# Designing a minibinder against L-rhamnose 1-epimerase

A methionine sits in a loop of bacterial L-rhamnose 1-epimerase, offering a flexible, greasy side chain in a site that also holds several charged residues. This enzyme is our target, and the binder is an 88-residue miniprotein. All structures and outcomes here come from comparing computer predictions, not from measurements.

Target sequence: MERFAWKATVKEGKLEEYKYRHANIWPEMKQVLKEAGISNYTIWNVGNELFGYFECEKGVAYAEKYQAESPVVDKWNEYMKDVMVMEMDPKTGAQPKMQQVFFLP

Starting binder: GRRRVRELAGQIEAELQAAAASGEIPDFTPEQATTVANRVRNLAEEGLTAALRVRMVRRQLRQFGDDDDPAMQRIMRLVEELGVELEQ

Here is the predicted structure of the unmutated complex.
């Protein structure tokens, strides 16, 4: 069981819309996350800052590849682009690699 | 080859910076252009196939514009060409 965390930003004035869309997440998007081996997915906010956490029973690499190949994820990202932004590491251009600094089983 | 990949990466960076400087893509900043250009230069370091790496770049770019934007269309065509070169 591997663990993954991410950080993003809600666009100005869009937090309630962000919450609404997740409360009404598409059944096909839920299925993609399940098939990717993702579980215990939580998303937290302070102001417009978003923090996500999930667990990967098939490993993070598998979950990343499965989502990268998914046309459903493409549609979800397009749907969500007016309410949020995934901030990338300016040096690598890719999603920042968040490091786990503590774990208590 | 490698030379053509480097040439395409340079062209993509030039188009990104021009689009950010001109305001042609709304709300697209020079810092965001640099971030995407760095992603393009670092494609070989990702653990995905060339096709998936290009798909990730396209997904990232869609955060900034629509398929109707002429600057975005030019950039997307260059990224597609890059994908072809990476497969060879």
């Amino acid at each position: 069981m591997e663990r993954f965390a991410w950080k993003a930003t809600v666009k100005e004035g869009k937090l309630e819309e962000y919450k609404y869309r997740h409360a009404n997440i598409w059944p096909e998007m839920k299925q993609v996350l399940k098939e990717a081996g993702i579980s215990n997915y939580t998303i937290w906010n302070v102001g417009n800052e978003l923090f996500g956490y999930f667990e990967c029973e098939k490993g993070v690499a598998y979950a990343e590849k499965y989502q990268a190949e998914s046309p459903v994820v493409d549609k979800w990202n397009e749907y969500m682009k007016d309410v949020m932004v995934m901030e990338m590491d300016p040096k690598t251009g890719a999603q920042p690699k968040m490091q786990q600094v503590f774990f208590l089983p | 080859g490698r030379r053509r990949v480097r040439e395409l990466a340079g062209q993509i960076e030039a188009e990104l910076q021009a689009a950010a400087a001109s305001g042609e893509i709304p709300d697209f900043t020079p810092e965001q252009a640099t971030t995407v250009a760095n992603r393009v230069r670092n494609l070989a370091e990702e653990g995905l196939t060339a096709a998936l790496r290009v798909r990730m770049v396209r997904r990232q770019l869609r955060q900034f514009g629509d398929d109707d934007d002429p600057a975005m269309q030019r950039i997307m065509r260059l990224v597609e060409e890059l994908g072809v070169e990476l497969e060879q």

That methionine, target Met88, lies against Thr35 on the binder's second helix and Gln60 on its third. Also on the third helix, Arg55 and Arg59 form salt bridges with target Asp74. Each step makes replacements in the parent, meaning the best binder so far.

Step 1. Would Q32P+R55K disrupt binding to the target? Result: Yes, predicted binding is weaker, and the parent stays. Binder Gln32 has no steady contact, while Arg55 pairs with target Asp74 and hydrogen-bonds to the backbone of Ala68 and Ser70. The variant cannot be placed reliably, so its contacts are unknown. Proline may disturb the second helix, or lysine may fall short of arginine's bonding network.

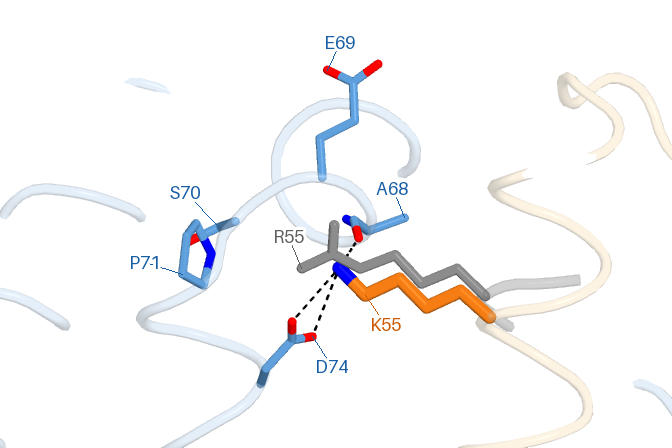
R55K beside target Ala68, Ser70 and Asp74, with the old side chain gray, the new one orange and target residues blue. Dashes in these pictures mark polar contacts in a single prediction; a bond that most other predictions lack is treated as absent in the text.

Step 2. What is the verdict on T35A+R59N: tighter, looser or the same? Result: Looser in the prediction, so neither is kept. Binder Thr35 rests against target Met88, Pro90 and Gly93, and binder Arg59 reaches target Asp74, Val73, Asn77 and the backbone of Gln67 and Ala68. No trustworthy arrangement emerges for the variant. Shortening both side chains and removing a charge plausibly gives up too much.

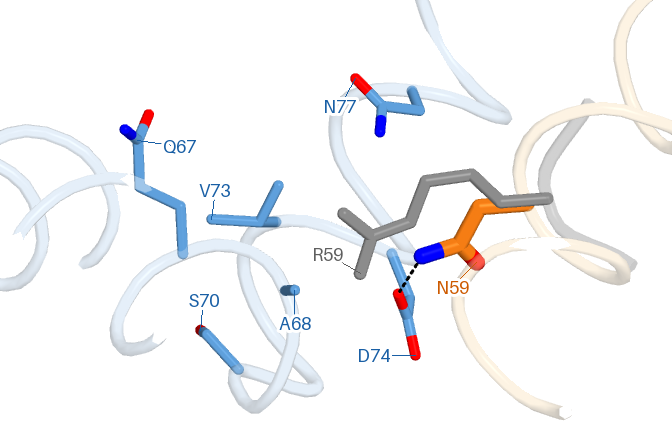
R59N near target Gln67, Val73, Asp74 and Asn77.

Step 3. Is binding increased, decreased or unchanged by T35A+R39Y? Result: Essentially unchanged, as computed, and the parent stands. Of threonine's three partners, binder Ala35 keeps only target Pro90. Binder Tyr39 retains arginine's contacts with target Gly93 and Ala94, adding packing and a backbone hydrogen bond with Thr92. Elsewhere, binder Gln32 and Val36 gain target Met88, while binder Leu52 loses target Lys65 and Glu69. Gains and losses appear to cancel.

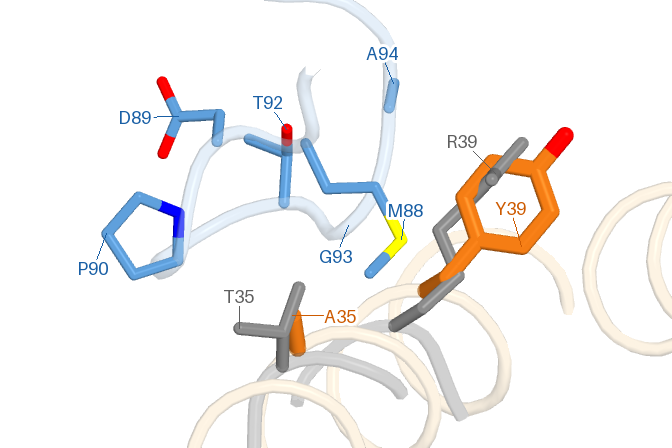
T35A+R39Y with target Met88, Pro90, Thr92 and Ala94.

Step 4. Would M56R disrupt binding? Result: Yes, modelled binding suffers, and the replacement is dropped. Met56, on the binder's third helix, leans on target Ala68; with arginine there, the model finds no convincing fit. An alanine's methyl group offers nothing to a charge, which probably makes nonpolar methionine the better neighbor.

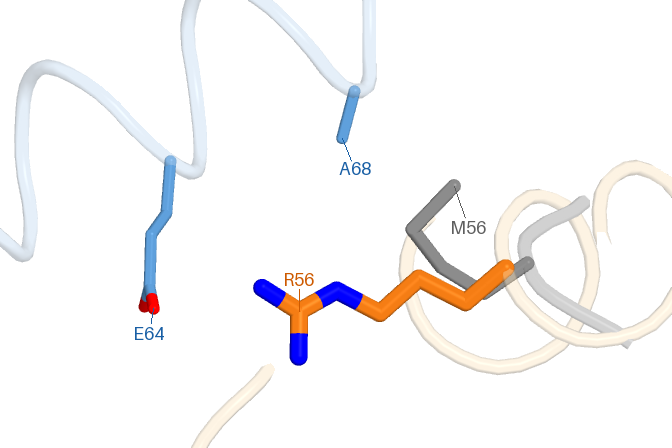
M56R beside target Glu64 and Ala68.

Step 5. Does T35A+Q63W make binding tighter, looser or the same? Result: Tighter, by prediction, and this becomes the parent. Binder Gln63 makes a hydrogen bond to the backbone of target Met86, whereas Trp63 spreads across target Asn77, Met80, Lys81, Met84 and Met86. Binder Ala35 keeps target Met88, now joined by binder Gln32 and Val36. A broad aromatic ring suits a methionine-rich patch, though the two replacements are not tested separately.

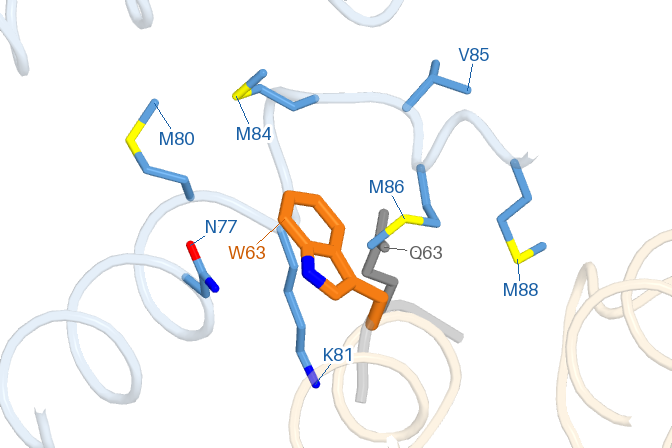
Q63W among target Asn77, Met80, Lys81, Met84 and Met86.

Step 6. Does R39E+L52Y leave binding increased, decreased or unchanged? Result: Sharply decreased in the model, so the parent remains. Binder Arg39 lies along target Thr92, Gly93 and Ala94, and binder Leu52 touches target Ala68 and Glu69. The variant has no dependable placement. Tyrosine may be too bulky against the target helix, but the charge reversal at binder position 39 could also contribute.

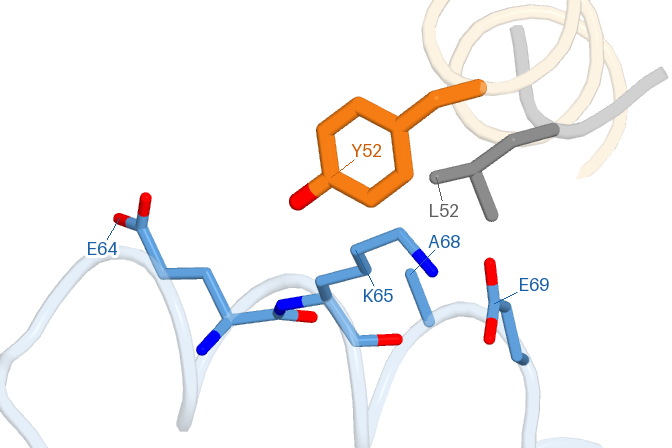
L52Y near target Lys65, Ala68 and Glu69.

Step 7. Would L52Y+W63Y disrupt binding? Result: Yes, predicted binding falls steeply, and both are discarded. The pair alters the binder's leucine against target Ala68 and Glu69 and its tryptophan over the target's methionine patch, leaving the complex uncertain. A second large loss involving L52Y casts suspicion on it, although a smaller, more polar ring at binder position 63 may also cover the patch poorly.

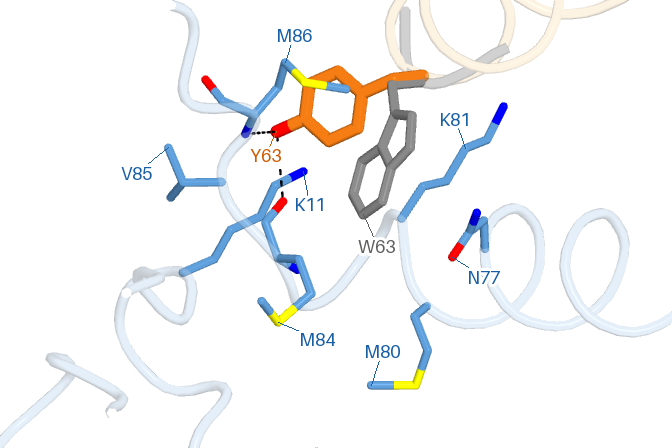
W63Y with target Met80, Lys81, Met84 and Met86.

Step 8. Tighter, looser or the same with L52I+R59H? Result: Looser, as modelled, and the parent holds. The new contacts cannot be read with confidence. Histidine is shorter than arginine and mostly neutral, so it is unlikely to reproduce the salt bridge to target Asp74 and the backbone bonds to Gln67, Ala68 and Ser70. Isoleucine, branched nearer the backbone than leucine, may also fit target Ala68 and Glu69 less well.

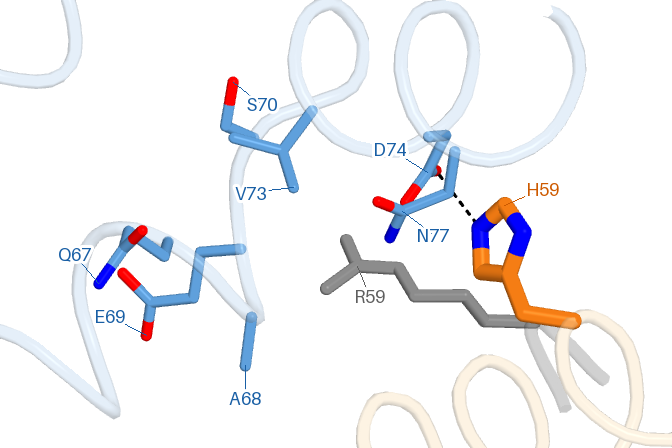
R59H near target Gln67, Ala68, Ser70 and Asp74.

Step 9. Is binding increased, decreased or unchanged with Q60F+W63Y? Result: Greatly decreased in the prediction, so neither carries forward. Binder Gln60 touches target Met88 and hydrogen-bonds to the backbone of Gly93, a bond phenylalanine's side chain cannot make. Tyrosine again replaces the binder tryptophan covering target Met80, Met84 and Met86. With no reliable structure for the variant, either could be responsible.

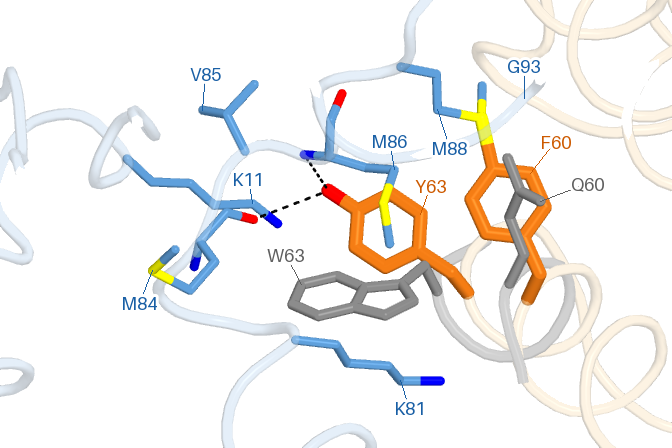
Q60F+W63Y with target Met84, Met86, Met88 and Gly93.

Step 10. Would R39Y alone disrupt binding? Result: No, it enhances predicted binding and joins the parent. Binder Tyr39 sits against target Gly93 and Ala94 as arginine does, though without the backbone bond to Thr92. Binder Gln60 gains target Met86, while binder Asn38 and Arg55 lose hydrogen bonds to the target backbone. A flat ring may suit these small loop residues, but the contacts do not clearly explain the gain.

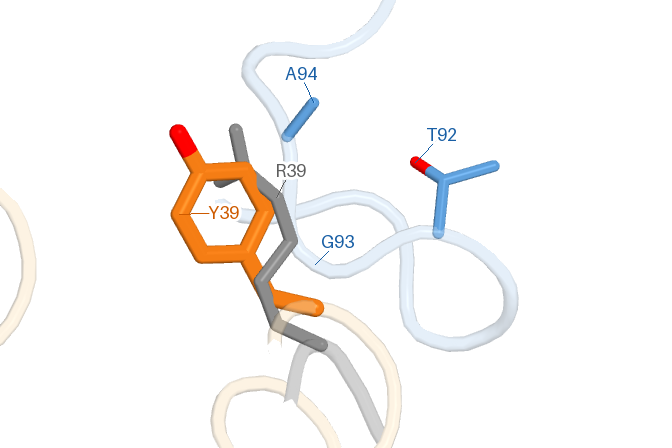
R39Y beside target Thr92, Gly93 and Ala94.

Step 11. What is the verdict on R55K alone: tighter, looser or the same? Result: Looser, as computed, so arginine stays. Binder Lys55 keeps the salt bridge to target Asp74 and trades packing against Glu69 for hydrogen bonds to the backbone of Ala68 and Glu69. These local contacts look adequate and do not explain the decline. Farther away, binder Trp63 loses target Met80, which might matter.

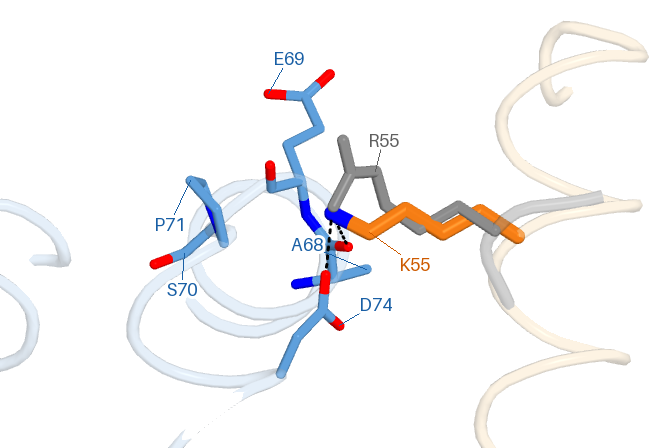
R55K with target Ala68, Glu69 and Asp74.

Step 12. Does A35V+V36L leave binding increased, decreased or unchanged? Result: Decreased, by prediction, and the parent is retained. Both enlarged binder residues still touch target Met88, and binder Val35 adds target Pro90. However, binder Gln60 loses target Met86 and Met88, and binder Asn38 loses its bond to the target's Pro90 backbone. Extra bulk on the second helix may nudge the loop away from its other partners.

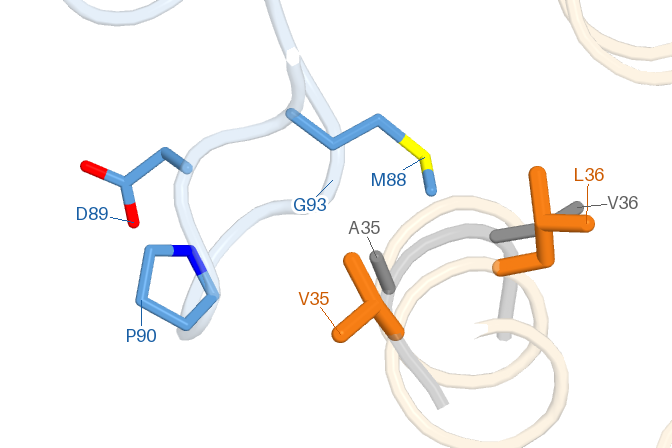
A35V+V36L near target Met88, Pro90 and Gly93.

Step 13. Would L48Y+Q60K disrupt binding? Result: No, modelled binding improves, and both enter the parent. In a binder loop, Leu48 has no steady partner, whereas Tyr48 reaches target Lys65. Binder Lys60 preserves glutamine's contacts with target Met86, Met88 and the Gly93 backbone, as fits a long hydrocarbon stem with a hydrogen-bonding tip. The tyrosine contact is the visible addition, but either replacement could supply the benefit.

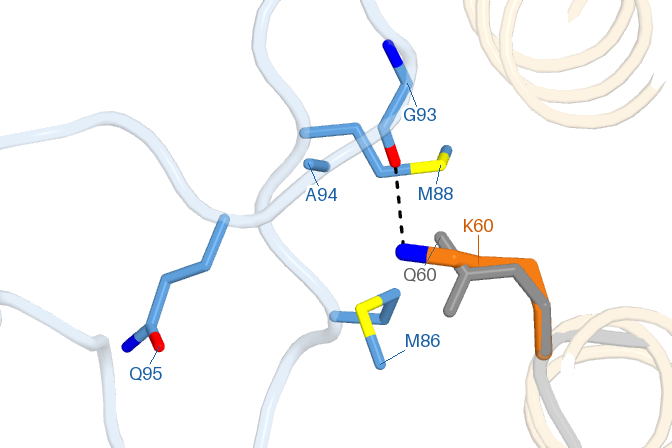
Q60K beside target Met86, Met88 and Gly93.

Step 14. Tighter, looser or the same with L52V+R62Y? Result: Looser in the model, so both are set aside. Binder Leu52 spans target Lys65, Ala68 and Glu69 in this parent, while the shorter valine reaches only Glu69. Binder Tyr62 keeps its backbone hydrogen bond to target Lys81 but loses arginine's packing and salt bridge with target Glu78. Both losses plausibly count.

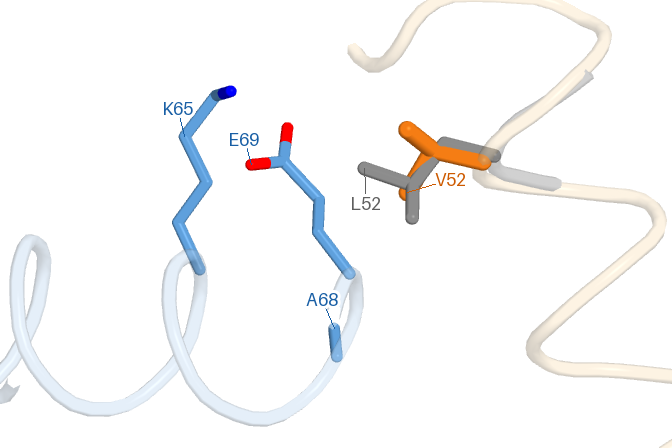
L52V with target Lys65, Ala68 and Glu69.

Step 15. Is binding increased, decreased or unchanged by R55K+R59N? Result: Increased, as predicted, giving a new parent. Binder Lys55 keeps the salt bridge to target Asp74, packs against it and bonds to the Ala68 backbone. Binder Asn59 replaces arginine's broad network with a hydrogen bond to target Asp74, and binder Trp63 loses target Asn77 and Met80. The sparser contacts do not readily explain the gain. Both replacements appear in earlier setbacks, so they may fit best together, or depend on the changes accumulated since.

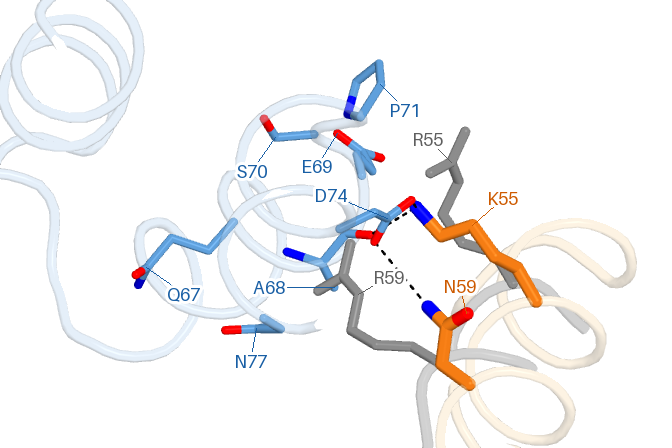
R55K+R59N near target Ala68, Asp74 and Asn77.

Step 16. Would A35T+N59R disrupt binding? Result: Yes, restoring these starting residues weakens computed binding, and the parent stays. Binder Thr35 adds target Pro90, and binder Arg59 regains target Gln67, Ala68, Val73 and the Asp74 salt bridge. Meanwhile, binder Lys55 stops packing against target Asp74, and binder Tyr39 loses a backbone bond to target Thr92 present in this parent. The larger residues may gain contacts at their neighbors' expense.

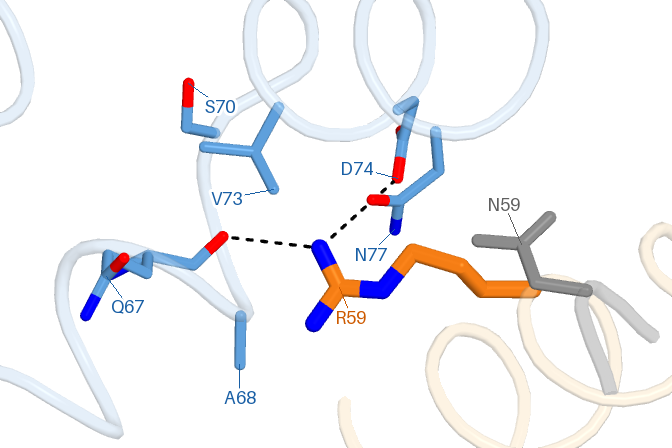
N59R with target Gln67, Ala68, Val73 and Asp74.

The best design is the one from step 15, carrying T35A+R39Y+L48Y+R55K+R59N+Q60K+Q63W. It is predicted to bind far better than the start, and its interface is modelled with confidence.

Final binder: GRRRVRELAGQIEAELQAAAASGEIPDFTPEQATAVANYVRNLAEEGYTAALRVKMVRNKLRWFGDDDDPAMQRIMRLVEELGVELEQ

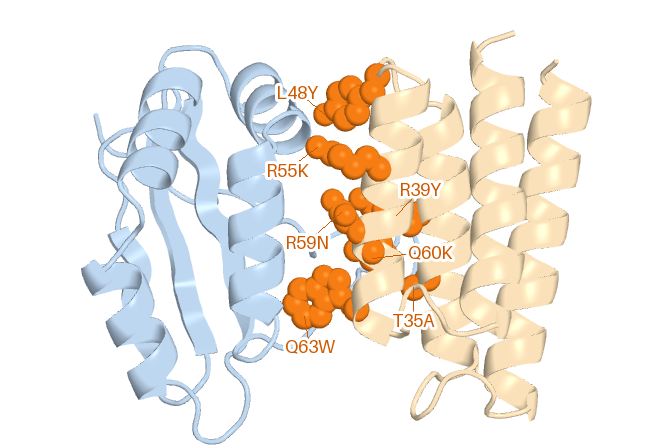
The whole final complex, with the target pale blue, the binder pale orange and side chains that differ from the start as orange spheres.

What does this target want from a binder? The predictions favor nonpolar cover for its methionines. Binder Trp63 covers target Met84 and Met86, while binder Gln32, Ala35, Val36 and Phe64 surround target Met88. Binder position 60 suits a side chain such as lysine that can both pack there and donate a hydrogen bond to target Gly93. At binder position 39, tyrosine is favored against the same loop, the only gain traced to a single replacement.

Along the target helix bearing Lys65, Ala68 and Glu69, the predictions favor binder Tyr48, Leu52 and Met56. Target Asp74 is best served by a positive charge and a short polar partner, binder Lys55 and Asn59, taken together in this background.

The models disfavor arginine at binder position 56, along with variants that enlarge 35 and 36, replace Leu52, or put phenylalanine at 60 or tyrosine at 62 or 63. Most of these warnings come from paired replacements, so they apply most firmly to the combinations tried.